# Mutating a nanobody against an HPr family phosphocarrier protein

The target was an HPr family phosphocarrier protein from a Domibacillus species: MVEKKVIVQLQNGLQARGAAHFVQKASNFESNITIVLKQRKFIAAKSIMGVMASAIKKGEEVMLVADGSNEQKSEAALEAFLLNQE

The starting binder was a 113-residue nanobody: QVQLQESGGGLVQAGGSLRLSCAASGNTDGRSALGWYRQAPGKEREFVAAILTTRYINYADSVKGRFTISRDNAKNTVYLQMNSLKPEDTAVYYCASLFGTYWGQGTQVTVSS

The site lay mainly on the target's β-strands, where Thr34, Val36, Phe42 and Val65 formed a largely hydrophobic patch, accompanied by polar Asn32 and acidic Glu3 and Asp67. All three binding loops of the nanobody, CDR1 to CDR3, met the target. Residues are numbered sequentially along each chain, not by an antibody scheme.

All structures and changes in binding were computed predictions, not laboratory measurements. Each variant was made from the current lead, initially the starting design.

## Arg31→Glu, Ile51→Gly, Leu52→Phe and Asn58→Thr

In CDR1, Arg31 formed a salt bridge with target Asp67. In CDR2, Leu52 rested on target Thr34 and Val65, while Ile51 and Asn58 only grazed the surface. On a first reading of the prediction, these mutations seemed to hurt binding badly. No reliable pose emerged, but glutamate may have repelled Asp67, and glycine may have loosened CDR2.

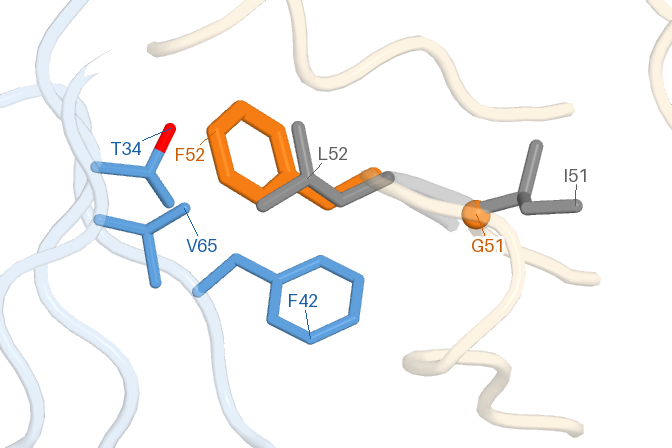
Leu52→Phe and Ile51→Gly are overlaid on the lead's pose, with old side chains gray, new ones orange, and target Thr34, Phe42 and Val65 blue. Dashes in these pictures mark polar contacts in a single prediction; the discussion ignores those that don't recur across predictions.

## Asp29→Leu, Gly30→Asp, Ala33→Val and Asn58→Arg

Within CDR1, Asp29 hydrogen-bonded to target Ser69, Gly30 made a backbone hydrogen bond with target Asn32, and Ala33 touched target Phe42. Binder Asn58 was peripheral. In silico, affinity fell far below that of the current lead. The new contacts were uncertain; one possibility is that the loop needed glycine's backbone freedom at position 30.

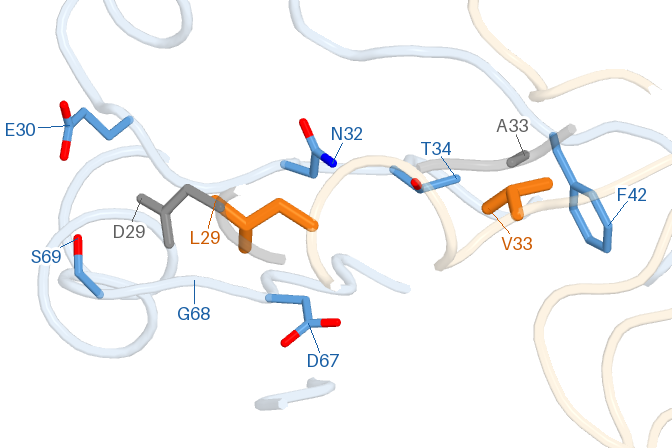
Asp29→Leu and Ala33→Val are shown with target Glu30, Asn32, Phe42 and Ser69.

## Ala50→Pro and Arg55→Ser

In CDR2, Ala50 lay against target Phe42, and Arg55 formed a salt bridge with target Glu3. Relative to the current lead, the pair greatly weakened the predicted association, and the binder could not be placed reliably. Serine cannot replace the charge pair, and proline restricts the backbone, so either could have been responsible.

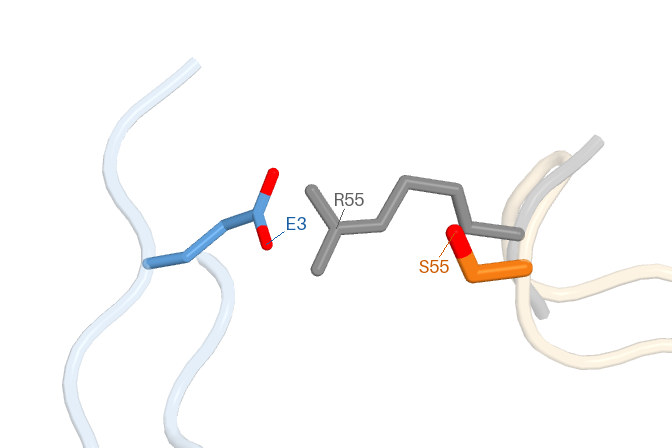
Arg55→Ser is overlaid on the lead's pose beside target Glu3.

## Gly30→His, Ala50→Leu, Tyr56→Val and Phe99→Leu

Gly30 and Ala50 met target Asn32 and Phe42, respectively. Tyr56 of CDR2 covered the hydrophobic patch and hydrogen-bonded to target Glu3, while Phe99 of CDR3 touched target Ile43 and Gly50. The affinity prediction was a steep decline from the current lead. With no dependable pose, lost aromatic packing is only a plausible explanation.

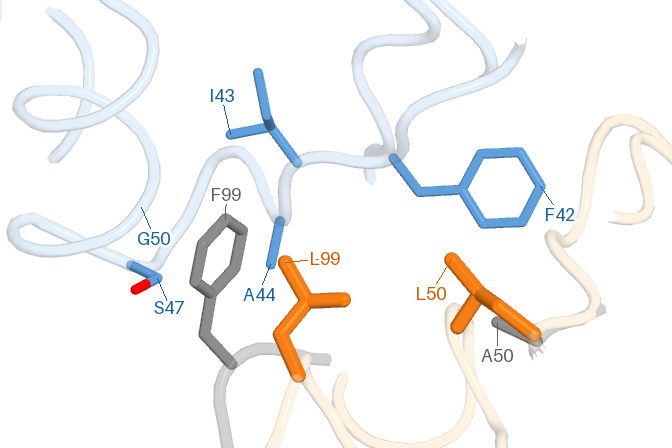
Phe99→Leu and Ala50→Leu are superimposed on the lead's pose near target Phe42, Ile43 and Gly50.

## Arg31→Pro, Ser32→Gly, Thr53→Ile and Leu98→Val

Arg31 paired with target Asp67, and Ser32 touched target Asn32. Thr53 in CDR2 met target Met1, and Leu98 in CDR3 met target Phe42. This set appeared very damaging to predicted binding. Its geometry was unresolved, although adjacent proline and glycine could have reshaped CDR1.

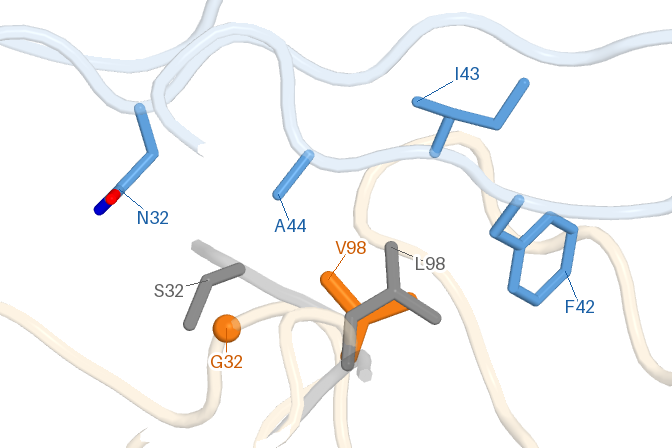
Leu98→Val and Ser32→Gly are laid onto the lead's pose with target Asn32, Phe42 and Ile43.

## Asp29→Arg, Gly30→Lys, Ala50→Tyr and Leu98→Tyr

Asp29 sat near the like-charged target Glu30, Gly30 bonded to target Asn32, and Ala50 and Leu98 both touched target Phe42. Computed affinity dropped sharply against the current lead, and no trustworthy pose resulted. Any benefit from positive charge near Glu30 was perhaps outweighed by the loss of glycine or by crowding around Phe42.

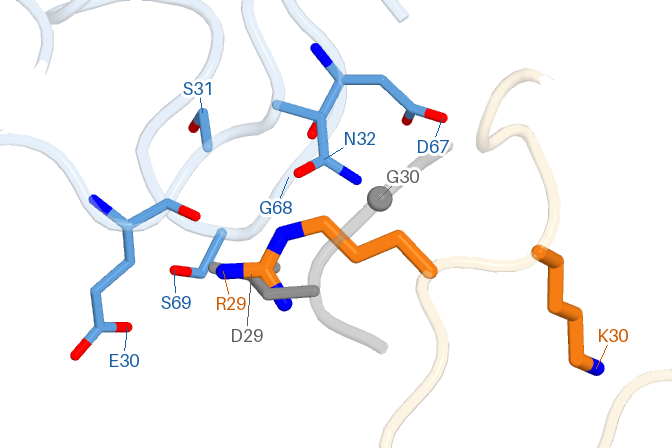
Asp29→Arg and Gly30→Lys appear with target Glu30, Asn32 and Asp67.

## Arg31→Ile and Ser32→Asn

Arg31 held target Asp67 through both a salt bridge and a backbone hydrogen bond, and Ser32 lay against target Asn32. Compared with the current lead, the modelled association was much weaker. The uncertain pose could not distinguish the effect of losing the charge from that of enlarging binder position 32.

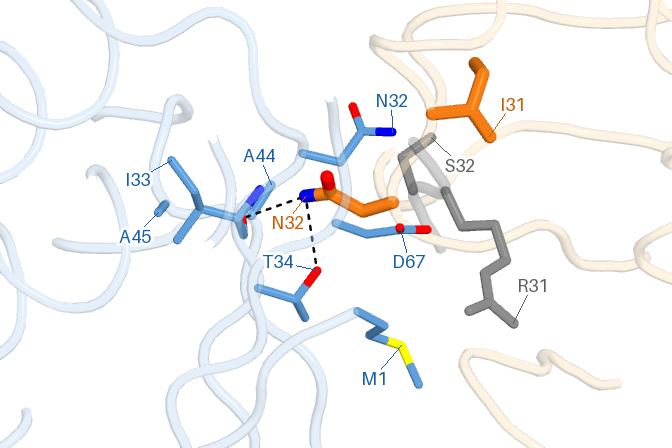
Binder Ser32→Asn and Arg31→Ile are shown with target Met1, Asn32, Thr34 and Asp67.

## Asp29→Leu and Leu98→Phe

Asp29 hydrogen-bonded to target Ser69, and Leu98 leaned on target Phe42. The predicted affinity registered a decline from the current lead. New contacts could not be assigned, but leucine cannot make side-chain hydrogen bonds, and the larger phenylalanine may have fitted poorly.

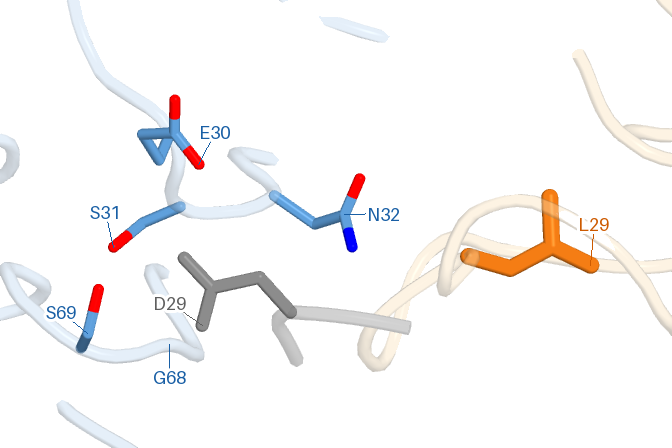
Asp29→Leu is overlaid on the lead's pose near target Glu30, Asn32 and Ser69.

## Gly30→Asp and Arg31→Leu

Gly30 and Arg31 tied CDR1 to target Asn32 and Asp67. Judging by the prediction, replacing them hurt binding severely, so the starting design remained the current lead. No firm pose was obtained. Aspartate may have constrained the loop or brought unwelcome negative charge toward an acidic region.

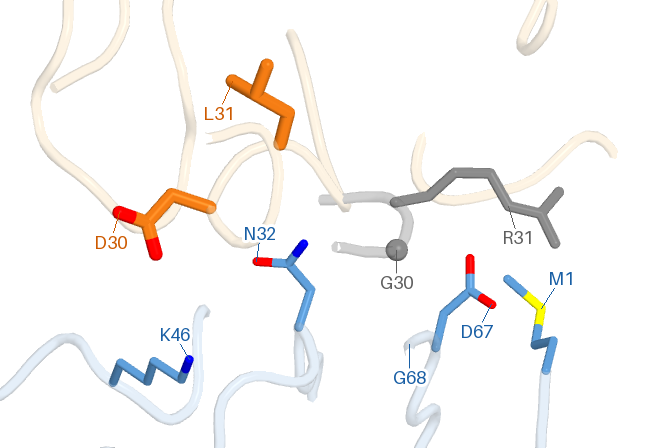
Arg31→Leu and Gly30→Asp are superimposed on the lead's pose with target Asn32, Lys46 and Asp67.

## Asp29→Ser, Arg31→Ile, Ala33→Pro and Asn58→Arg

Asp29 bonded to target Ser69 but lay close to Glu30, and Arg31 paired with target Asp67. Ala33 touched target Phe42, while Asn58 skimmed target Gln39, Arg40 and Phe42. In silico, affinity improved, and this variant became the current lead.

Ser29 hydrogen-bonded to target Asn32, giving up the Ser69 contacts. Ile31 packed against target Asp67 and made backbone hydrogen bonds with both it and Asn32. Pro33 retained the Phe42 contact, and Arg58 lay against target Arg40. Elsewhere, binder Leu52 gained target Phe42 and binder Tyr56 gained target Arg40 and Met63, whereas binder Ser32 and Phe99 drew away from target Asn32 and Gly50, respectively.

Serine may have relieved repulsion from Glu30, and proline may have stiffened CDR1, but no mutation was isolated. Arg31→Ile and Asn58→Arg had each appeared in a much poorer variant, a reminder that a failed combination does not rule out its members.

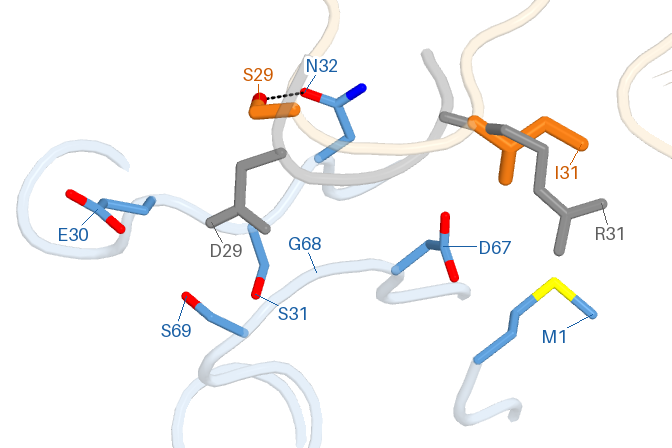
Asp29→Ser and Arg31→Ile are shown with target Glu30, Asn32, Asp67 and Ser69.

## Ala50→Asp, Leu52→Phe, Tyr56→Asp and Phe99→Val

All four original residues touched target Phe42, and Leu52 and Tyr56 also reached target Val65. Relative to the current lead, the mutations greatly weakened the predicted association. Although the pose was unreliable, a likely cause was placing carboxylates against a hydrophobic patch, where shedding their water is costly.

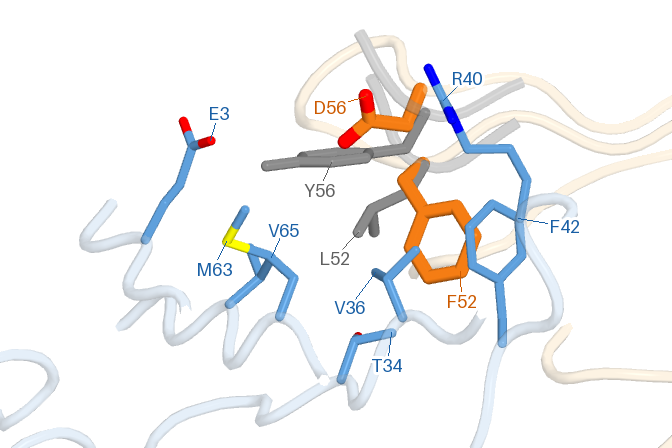
Tyr56→Asp and Leu52→Phe are laid onto the lead's pose with target Glu3, Phe42, Met63 and Val65.

## Ser32→Gln and Arg55→Glu

Ser32 now only brushed target Asn32, while Arg55 paired with target Glu3 and made a backbone hydrogen bond with target Arg40. The computed verdict on affinity was a large decline from the current lead. Contacts were indeterminate, but the charge reversal probably turned attraction to Glu3 into repulsion. The bulkier glutamine may also have contributed.

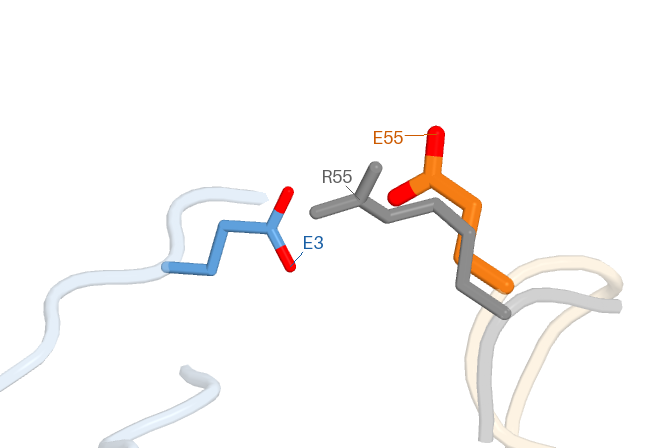
Arg55→Glu appears with target Glu3.

## Ser29→Phe, Ile31→Leu, Thr53→Ser and Ile57→Ala

Ser29 and Ile31 bonded to target Asn32, Thr53 touched target Met1, and Ile57 of CDR2 grazed target Arg40 and Phe42. The changes seemed to cost a great deal of predicted binding. No clear pose explained why, though phenylalanine lacks serine's hydrogen-bonding hydroxyl and needs far more room.

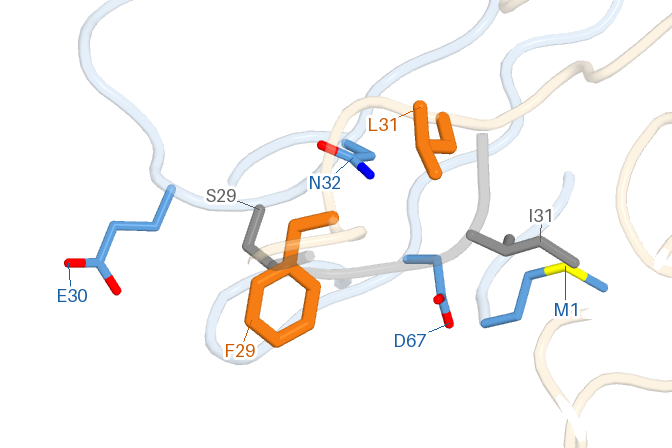
Ile31→Leu and Ser29→Phe are overlaid on the lead's pose near target Met1, Glu30, Asn32 and Asp67.

## Tyr56→Ile and Arg58→Pro

Tyr56 spanned target Val36, Phe42, Met63 and Val65 while bonding to Glu3, and Arg58 rested on target Arg40. Modelled affinity fell far short of the current lead, with no settled pose. Isoleucine offers neither tyrosine's reach nor its hydroxyl, which may account for the loss, but proline could also have distorted the neighboring backbone.

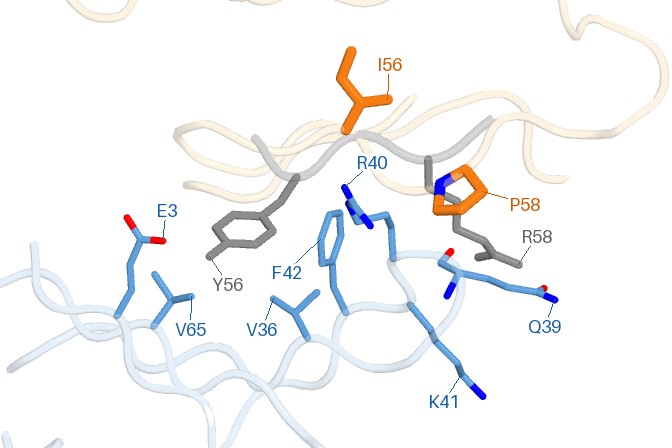
Tyr56→Ile and Arg58→Pro are superimposed on the lead's pose with target Glu3, Val36, Arg40 and Phe42.

## Ser29→Thr, Gly30→Leu, Ile51→Arg and Leu52→Gln

Ser29 and Gly30 bonded to target Asn32. Ile51 scarcely met the target, whereas Leu52 sat on target Thr34, Phe42 and Val65. Against the current lead, the predicted association weakened greatly. The arrangement was uncertain; polar glutamine on the hydrophobic patch and the loss of Gly30 were both possible causes.

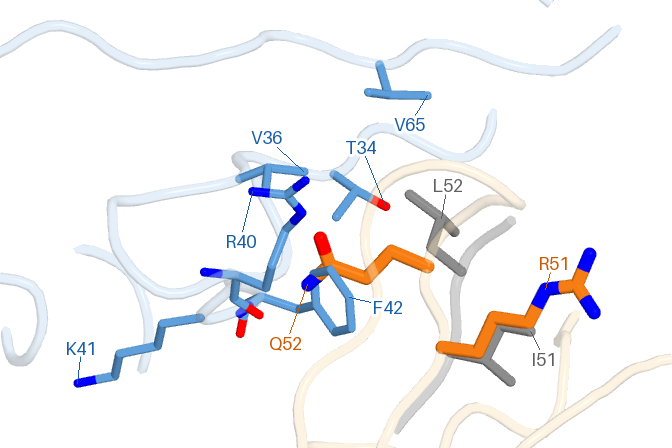
Leu52→Gln and Ile51→Arg are laid onto the lead's pose near target Thr34, Phe42 and Val65.

## Thr28→Ser and Thr54→Ser

Neither Thr28 in CDR1 nor Thr54 in CDR2 touched the target consistently. The affinity prediction was an improvement over the current lead, and both mutations were kept. The serines likewise made no lasting contact, and binder Tyr56 lost its packing against target Arg40. The contacts therefore did not explain the gain, although removing the β-branches may have let the loops settle differently.

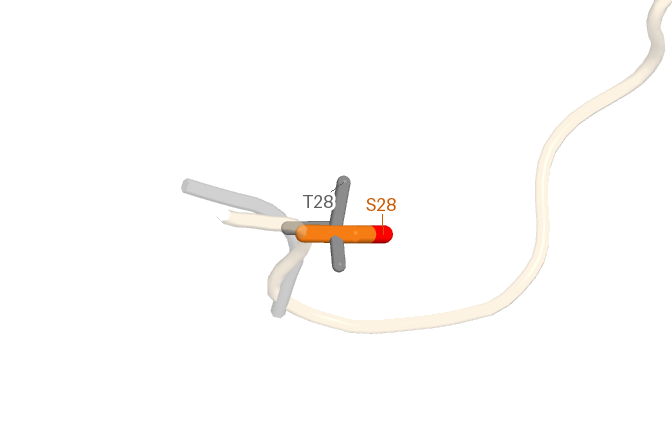
Thr28→Ser is shown with no target residue near enough to draw.

## The final design and what the target favors

The best design combined Thr28→Ser, Asp29→Ser, Arg31→Ile, Ala33→Pro, Thr54→Ser and Asn58→Arg: QVQLQESGGGLVQAGGSLRLSCAASGNSSGISPLGWYRQAPGKEREFVAAILTSRYIRYADSVKGRFTISRDNAKNTVYLQMNSLKPEDTAVYYCASLFGTYWGQGTQVTVSS

Its predicted binding was far better than that of the starting design, with moderate confidence in the modelled interface.

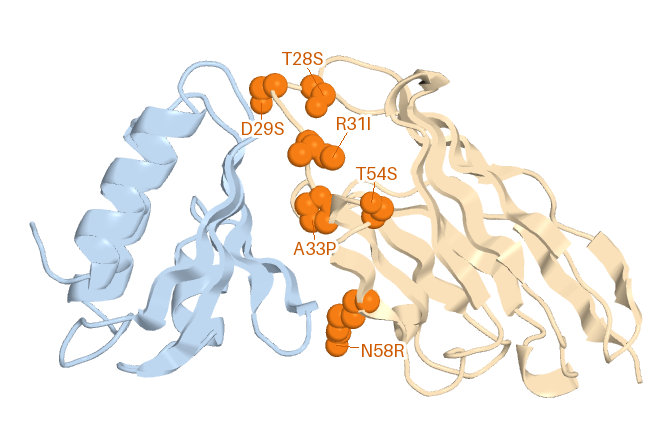
The final complex is shown with the target pale blue, the binder pale orange and the mutated side chains as orange spheres.

The predictions favor a binder that surrounds target Phe42 with uncharged, largely hydrophobic side chains: compact Pro33 and Ala50, aliphatic Leu52, and aromatic Tyr56 and Phe99. Beside this core, they favor binder Arg55 and Tyr56 as polar partners for target Glu3, and a long Arg58 against target Arg40 and Lys41. In CDR1, small Ser29, flexible Gly30 and the backbone of Ile31 supply hydrogen bonds to target Asn32, and a salt bridge to target Asp67 is dispensable in that setting. The serine pair at binder positions 28 and 54 is preferred despite lacking steady contacts.

The predictions disfavor combinations that put charge on the hydrophobic patch, replace binder Gly30, Ala50 or Tyr56, or remove the positive charge at binder position 55. Because every variant carried several mutations, these preferences for individual positions remain inferences.